Engineer: A loop proline on dihydrofolate reductase lies among several side chains of our starting antibody Fv. What should surround it and its neighbours?
The target is: MNLIVAVDKNWGIGKNNKLLASIPSDMKFFRETTTGKVIVMGRKTLESFPGGQPLKNRVNIVLTRDKKYTVKGAEVFHSAEDVLEALKQYATEDIYVIGGESVYRQFLPHCSLAHVTKIDHAYEADTYFPNLDEMPDWELTGISEEQTCFNLEFVFARYERKGQ
The starting design is: VH: QVQLQQPGAEVVKPGASVRLSCKASGYTFTSNIFNWVKQRPGQGLEWIGNIYLVNGGTNHNEKFKSKATLTADTSSSTAYMQLSSLTSDDSAVYYCARPAGYYGIFEYWGQGTTLTVSS VL: DVQMTQSPASLSVSVGETVTITCRASENIGDELAWYQQKQGKSPQLLVYAADRLLAGVPSRFSGSGSGTQYSLKINSLQSEDFGSYYCQHDDNGFTTFGSGTKLEIK

Co-folded model of the target and the binder:
């Protein structure tokens, strides 16, 4: 399956339960890439969507320990095993892990492709994504031209797991 | 819950400058983007511009590029808009607004600051 | 650089009627369109995003539709609390454009 993540220079993804980078071009890339697909997320990520509702035109899958949590239009599960079982009905190339931190950590072993937005800035962060450049089983396989939004420079990078 | 706090009113003389503020508070996922919107009495909404809190980067509606200077204080989660060379055309309500996650839509609005430019 | 043309500019209607407000984009904007309601003396409130997605808590008598360059907000069985002004909005990578607005007056 795939994942989508935005990181700063130090592979930081968040501070105080907030995403570090929330730039319009990256939001648009996310929406376009996941339209018609399956997205896997934690409860806090879904609650950040407009009105705390699932996103239109894609399958929304939520992993949460809160047994009482429900939301119309999303499939809610309480263990990674149950999510993985439910995901068997979908093509693996259509599945995108979108965060947060706990969900990335639990599903990264099952991912073979990563869309990484690499922001050329160092934020204060307390939450990090593993540096794929330092992991021997991951390889940078694509990189966009430099992009600019709000005078921030960034690239869309693609990483793939080797020999799988 | 997200709240955007703005002063209720400002009265200034023609030719002066004024700095309007917008302070975000509450538990929030929200983006680091503050938007400014102008509304003259009986008129529609006009987008002025926005600021990315983290690095101070800005975008402007070309109409307001010379009128409005956008700044921010990251430590206090406060955005500022300075309006210069004020005229009666600048008399309006000025809203700040912040987008929802993953969309450039304004889910969160301040109550607005009513600016009166009067001699 | 997208221009949004909103119509009508104003409309007088009776409670219980069905109202349709339209917004036309100067180019294809896909589903990147929102609708706002503004009651007199109040801040705007988001109603619809992604062209047809109703925000939680908004009455089901409101609906959005459209694609490409043509979009509509429909209010079935108008209620007295629905009067006010309505605006469409497009966001293009952080650049926002509002429609000119539609003032909805109760007859």
């Amino acid at each position: 399956m795939n994942l989508i993540v935005a990181v700063d220079k130090n592979w930081g993804i968040g501070k105080n339960n907030k995403l570090l980078a929330s730039i319009p071009s990256d939001m648009k890339f996310f929406r376009e890439t996941t339209t018609g697909k399956v997205i896997v997320m934690g409860r806090k990520t879904l609650e950040s969507f407009p009105g705390g509702q699932p996103l239109k035109n894609r399958v929304n899958i939520v992993l949460t320990r809160d047994k009482k949590y429900t939301v119309k239009g999303a499939e809610v599960f309480h263990s990674a095993e149950d999510v993985l079982e439910a995901l068997k009905q979908y093509a693996t190339e259509d599945i995108y892990v979108i965060g947060g931190e706990s969900v990335y950590r639990q599903f990264l072993p099952h991912c073979s492709l990563a869309h990484v937005t690499k922001i050329d800035h160092a934020y204060e962060a307390d939450t990090y994504f593993p540096n794929l450049d330092e992991m021997p089983d991951w390889e940078l396989t694509g990189i966009s031209e430099e992009q600019t939004c709000f005078n921030l420079e960034f690239v869309f990078a693609r990483y793939e797991r080797k020999g799988q | 819950q997200v709240q955007l706090q703005q002063p209720g009113a400002e009265v200034v003389k023609p030719g002066a400058s004024v700095r309007l503020s917008c302070k975000a508070s509450g538990y929030t996922f929200t983006s680091n983007i503050f938007n400014w919107v102008k509304q003259r009495p009986g008129q529609g909404l006009e987008w002025i511009g926005n600021i990315y809190l983290v690095n101070g980067g800005t975008n402007h509606n070309e109409k307001f590029k010379s009128k409005a200077t956008l700044t921010a204080d990251t430590s206090s989660s406060t955005a500022y808009m300075q309006l210069s060379s004020l005229t009666s055309d600048d008399s309006a309500v000025y809203y700040c607004a912040r987008p929802a996650g993953y969309y450039g839509i304004f889910e969160y609005w301040g109550q607005g600051t009513t600016l009166t430019v009067s001699s | 650089d997208v221009q949004m043309t909103q119509s009508p500019a104003s409309l007088s209607v009776s409670v219980g009627e069905t109202v349709t407000i339209t917004c036309r984009a100067s180019e294809n904007i896909g589903d990147e369109l929102a609708w706002y309601q503004q009651k007199q003396g109040k801040s705007p409130q988001l109603l619809v995003y992604a062209a047809d997605r109703l925000l939680a808590g908004v009455p089901s008598r409101f609906s959005g539709s459209g694609s490409g360059t043509q979009y509509s907000l429909k209010i079935n069985s108008l209620q007295s609390e629905d009067f006010g002004s309505y605006y469409c909005q497009h966001d293009d990578n952080g650049f926002t454009t509002f429609g000119s607005g539609t003032k909805l007056e109760i007859k």

Analyst: That is target Pro50, numbering each chain sequentially, with HC for heavy and LC for light. The structures are computed, and every effect comes from a model's rating of the interface, not from measurement.

Engineer: What about HC asparagine 50 to aspartate with HC tyrosine 103 to valine? The asparagine lies against target Phe150, the tyrosine against Arg31, Pro50 and Leu55.

Analyst: The mutant scores far below the start, with no reliable pose. Valine may be too short to span those residues, or a charge may sit poorly beside Phe150.

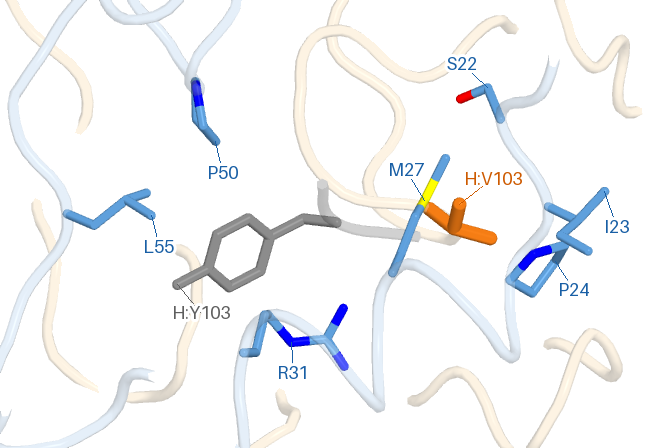
HC tyrosine 103 to valine, overlaid on the earlier pose near target Arg31, Pro50 and Leu55, with the old side chain gray, the new orange and the target blue. Only one of the repeated predictions is pictured each time, with dashes for its possible hydrogen bonds; the description keeps to bonds found in a majority of the models.

Engineer: LC glutamate 32 to aspartate? It forms a salt bridge with target Arg31, though target Glu32 is close.

Analyst: Binding is much less likely, by the model, and the placement becomes uncertain. Perhaps the shorter acid cannot hold that bridge in this design.

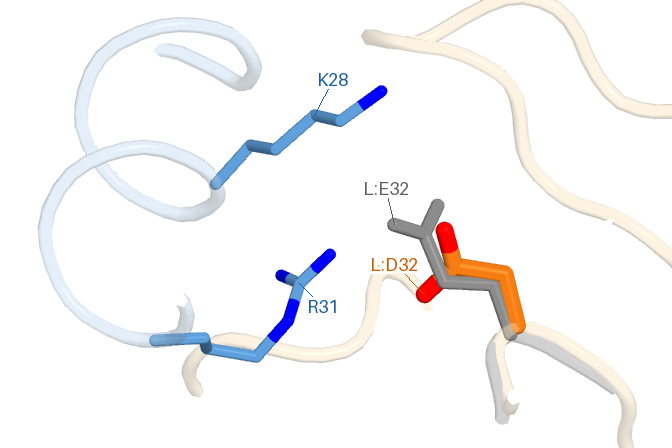
LC glutamate 32 to aspartate, overlaid on the earlier pose near target Lys28 and Arg31.

Engineer: LC tyrosine 49 to glutamine with LC glycine 94 to alanine? The tyrosine rests on target Pro50; the glycine grazes Pro24.

Analyst: The modelled interaction gets much weaker, without a dependable pose. Aromatic rings pack well against proline, so losing one may hurt, but alanine could also crowd its loop.

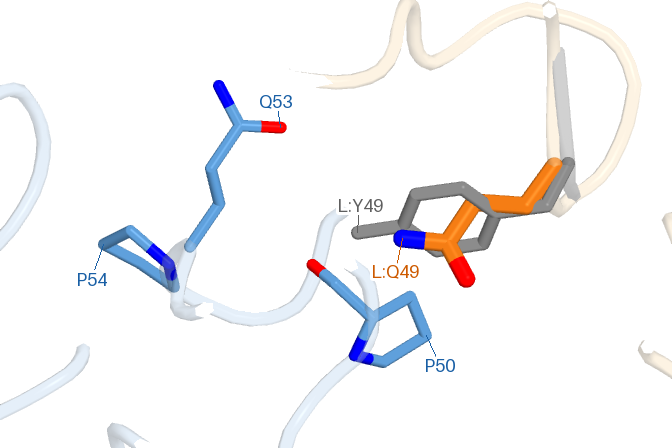
LC tyrosine 49 to glutamine, overlaid on the earlier pose near target Pro50, Gln53 and Pro54.

Engineer: HC glycine 101 to tyrosine with LC leucine 55 to tyrosine? The glycine makes a backbone hydrogen bond with target Ser48; the leucine touches Pro50 and Gly51.

Analyst: This scores above the start and becomes the working design. HC Tyr101 reaches target Leu19, Ser22 and Met27, while LC Tyr55 keeps the leucine's partners. Covering more surface probably helps, though the credit cannot be divided.

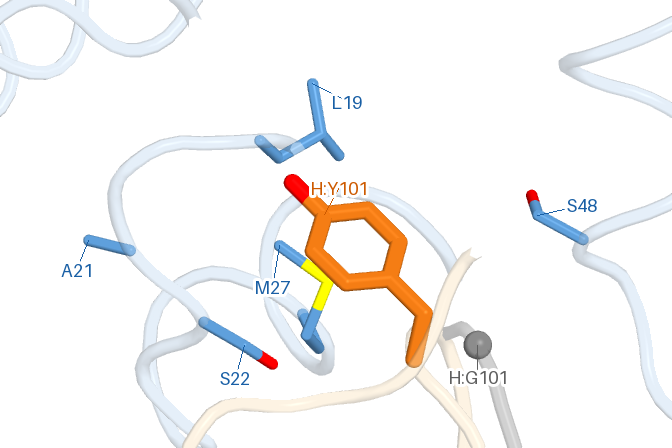
HC glycine 101 to tyrosine, with target Leu19, Ser22, Met27 and Ser48.

Engineer: HC asparagine 55 to lysine with LC tyrosine 55 to tryptophan? Here the asparagine brushes target Phe150 and Leu152, and the tyrosine covers Pro50 and Gly51.

Analyst: It scores level with the working design, so neither edit stays. Lysine meets target Leu152, and tryptophan covers the same pair, suggesting either ring fits. HC Glu107 loses its hydrogen bond to target Gly51.

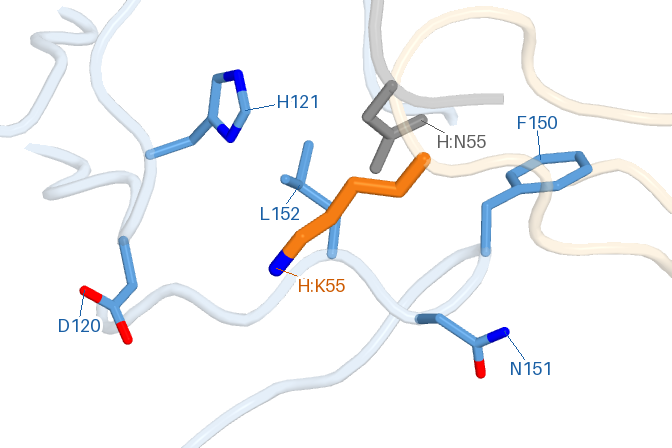
HC asparagine 55 to lysine, with target Phe150, Asn151 and Leu152.

Engineer: HC asparagine 59 to aspartate with LC alanine 56 to arginine? They touch target Phe150 and Gly51, respectively.

Analyst: The prediction hardly moves, and both are dropped. LC Arg56 forms hydrogen bonds with target Gly51 and Gln53, while HC Asp59 eases off Phe150. The effects may cancel, or both be small.

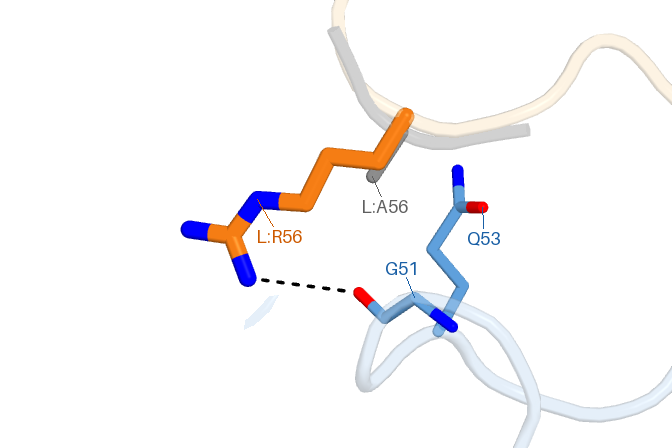
LC alanine 56 to arginine, with target Gly51 and Gln53.

Engineer: LC alanine 50 to glutamine? It has no consistent target contact in the working design.

Analyst: The mutant is far less likely to bind, by the model, and has no trustworthy pose. Contacts don't explain this; there may be room only for a small side chain.

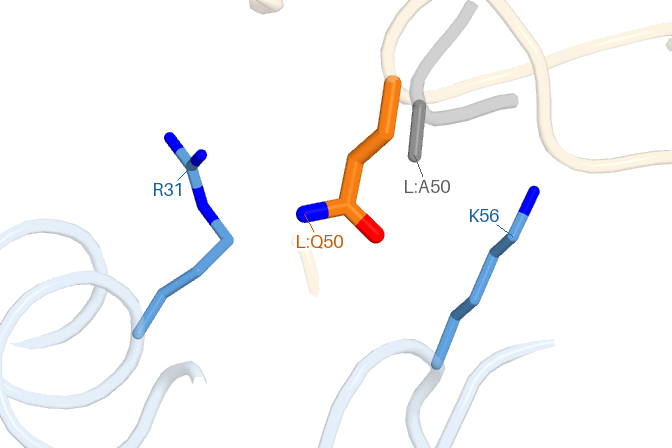
LC alanine 50 to glutamine, with target Arg31 and Lys56.

Engineer: LC glutamate 32 to aspartate again, with LC phenylalanine 95 to leucine? The glutamate now bridges target Lys28 and Arg31, still near target Glu32. The phenylalanine has no lasting target contact.

Analyst: The modelled interaction gets stronger, and both edits join the working design. Aspartate keeps both bridges without the nearby like charge, which may ease repulsion. Since it fared badly alone earlier, any benefit seems to depend on LC Leu95 or the added tyrosines.

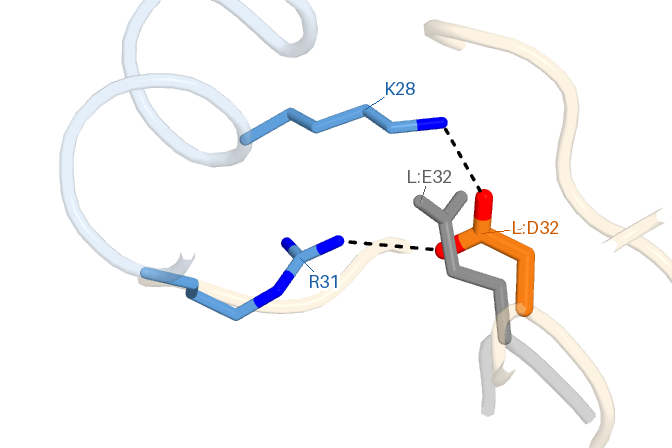
LC glutamate 32 to aspartate, with target Lys28 and Arg31.

Engineer: HC tyrosine 101 to tryptophan with HC isoleucine 105 to glutamate? The tyrosine contacts target Leu19 and Ser22, the isoleucine Pro50.

Analyst: That falls far below the working design, leaving the pose unresolved. Burying an acid against proline could be costly, or tryptophan could be too bulky.

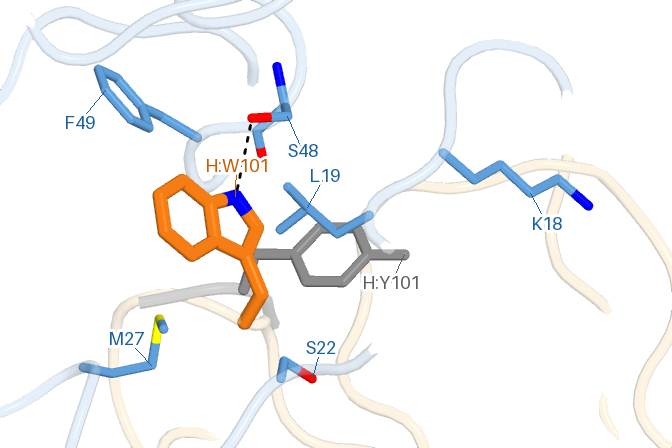
HC tyrosine 101 to tryptophan, with target Leu19, Ser22, Met27 and Ser48.

Engineer: HC threonine 28 to serine? It only skims target Lys18.

Analyst: By the model, binding is about as likely, and threonine stays. Serine loses that faint contact, which apparently matters little.

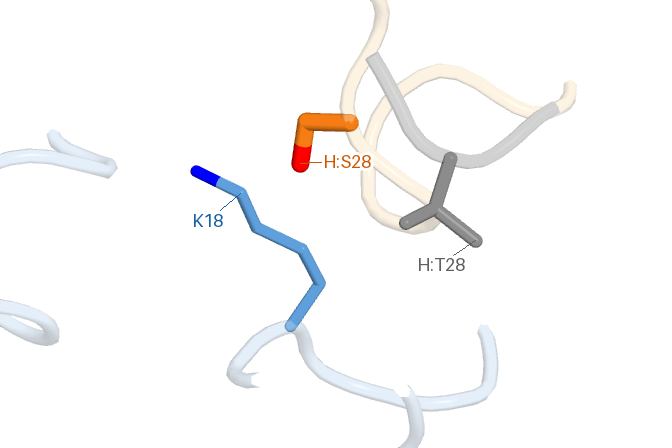
HC threonine 28 to serine near target Lys18, with the old binder overlaid on the new pose.

Engineer: LC arginine 53 to tyrosine? It currently makes glancing contact with target Leu55 and Lys56.

Analyst: The modelled interaction gets much stronger, making this the working design. Tyrosine lies against target Gln53, Pro54 and Lys56 and hydrogen bonds to the Pro54 backbone. A neutral ring probably fits this loop better than a positive charge beside lysine.

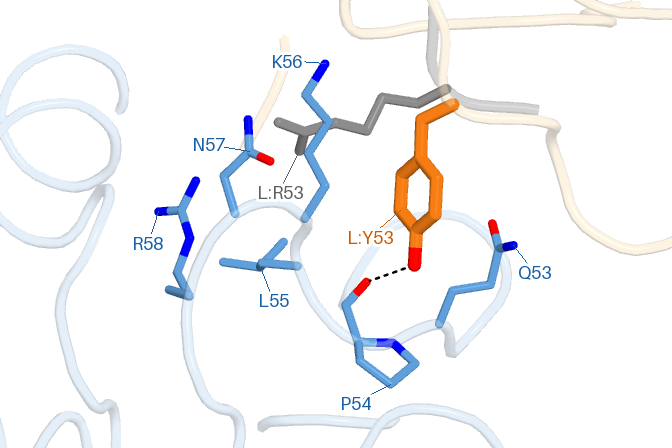
LC arginine 53 to tyrosine, with target Gln53, Pro54 and Lys56.

Engineer: HC tyrosine 101 to glutamine with LC asparagine 93 to leucine? The tyrosine touches target Leu19 and Ser48, with hydrogen bonds to Leu19 and Ser22. The asparagine touches Ser25.

Analyst: The score is essentially unchanged, so neither is kept. Glutamine retains only packing on target Leu19, while leucine adds Pro24 and Lys28, possibly compensating.

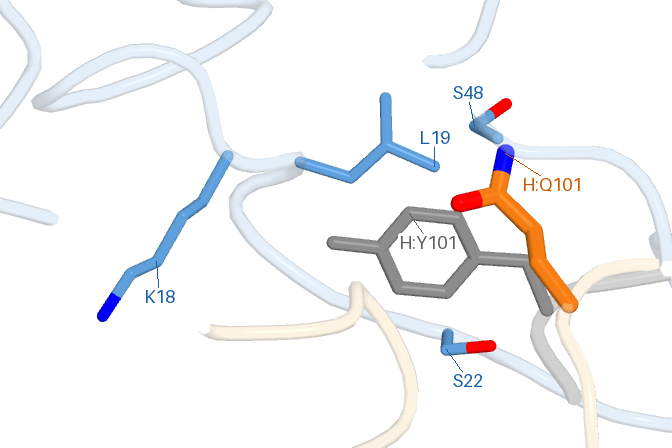
HC tyrosine 101 to glutamine, with target Leu19, Ser22 and Ser48.

Engineer: And that same glutamine edit with HC tyrosine 52 to histidine? HC Tyr52 hydrogen bonds to target Tyr123 and leans on Phe150 and Leu152.

Analyst: Another tie, and the working design stands. Histidine keeps the packing, adds target Ala21 and Ser22, and moves its hydrogen bond to the Ser22 backbone. Both ties suggest HC Tyr101 is replaceable.

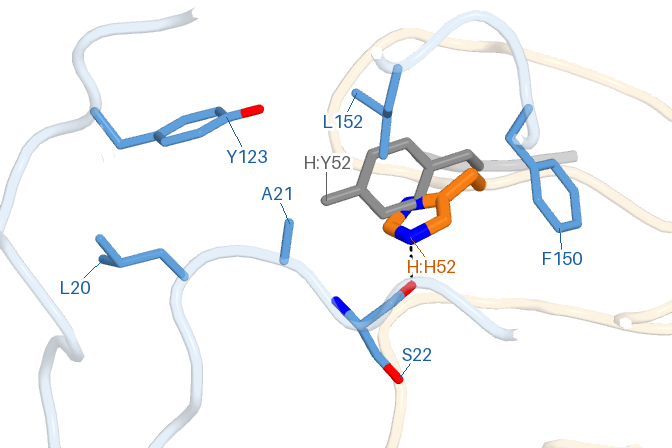
HC tyrosine 52 to histidine, with target Ser22, Tyr123, Phe150 and Leu152.

Engineer: HC tyrosine 101 to histidine with HC tyrosine 103 to glutamate? The first contacts target Leu19, Ser22 and Ser48; the second spans Arg31, Pro50 and Leu55.

Analyst: This mutant scores far lower. Histidine still reaches target Leu19 and Ser22, but glutamate keeps only Pro50, and LC Asp32 loses its bridge to target Lys28. Losing HC Tyr103 is the likelier cause, though it isn't isolated.

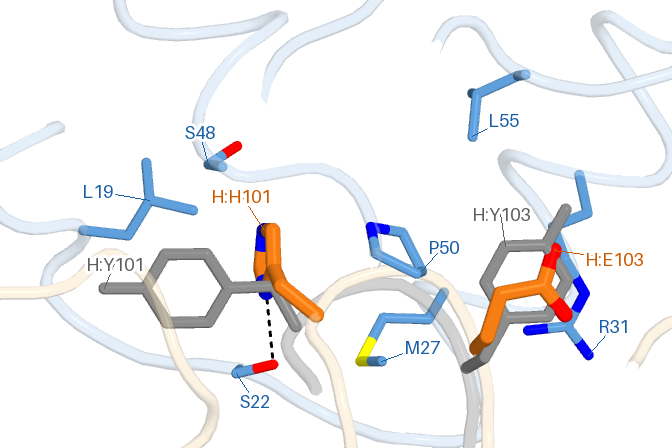
HC tyrosine 101 to histidine and tyrosine 103 to glutamate, with target Leu19, Ser22, Arg31, Pro50 and Leu55.

Engineer: LC tyrosine 55 to methionine? The ring covers target Pro50 and Gly51.

Analyst: The modelled interaction gets weaker, so tyrosine remains. Methionine touches only target Pro50, LC Ala56 loses Gly51, and HC Tyr103 loses target Leu55. A broad ring seems to support this patch better than a flexible chain.

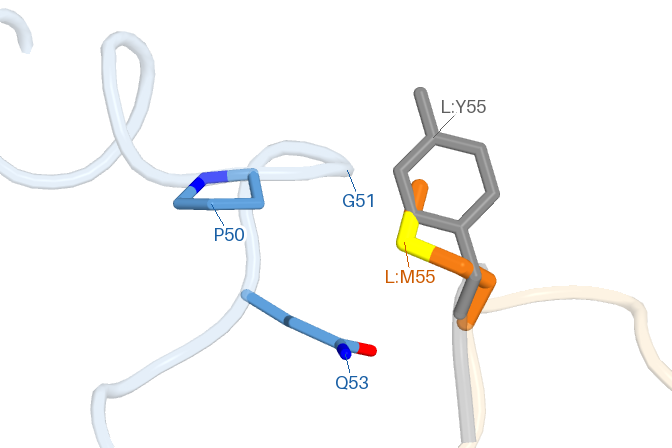
LC tyrosine 55 to methionine, with target Pro50, Gly51 and Gln53.

Engineer: Which design comes out best?

Analyst: The one carrying HC Tyr101 and LC Asp32, Tyr53, Tyr55 and Leu95. It scores far above the start, with a confidently predicted interface.
Its sequence is: VH: QVQLQQPGAEVVKPGASVRLSCKASGYTFTSNIFNWVKQRPGQGLEWIGNIYLVNGGTNHNEKFKSKATLTADTSSSTAYMQLSSLTSDDSAVYYCARPAYYYGIFEYWGQGTTLTVSS VL: DVQMTQSPASLSVSVGETVTITCRASENIGDDLAWYQQKQGKSPQLLVYAADYLYAGVPSRFSGSGSGTQYSLKINSLQSEDFGSYYCQHDDNGLTTFGSGTKLEIK

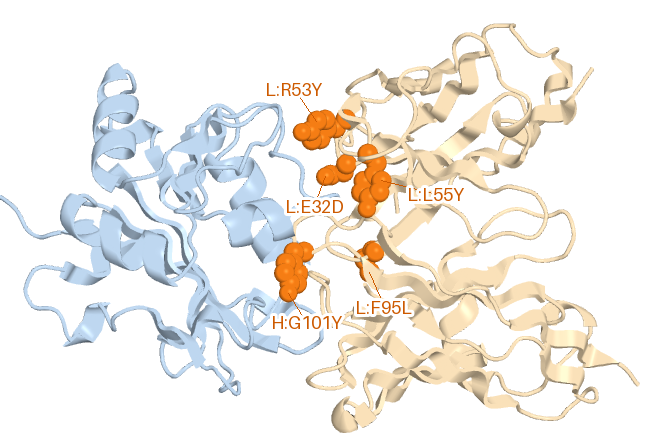
The final complex, with the target pale blue, the binder pale orange and changed side chains as orange spheres.

Engineer: So what does this target want?

Analyst: The predictions favor aromatic and nonpolar cover along the target loop from Pro50 to Lys56. The clearest evidence is for tyrosine at LC position 53 and a ring at LC position 55. Paired edits also suggest keeping LC Tyr49, HC Tyr103 and HC Ile105 around Pro50.

The target's basic residues meet acids: LC Asp32, in this context, for Lys28 and Arg31, and LC Asp52 for Lys56. Target Phe150 sits against HC Ile33, Asn50 and a ring at position 52, while HC position 101 appears to accept tyrosine or glutamine beside target Leu19. The predictions argue against enlarging LC Ala50 and, less directly, against putting acids or smaller side chains where the binder packs around target Pro50.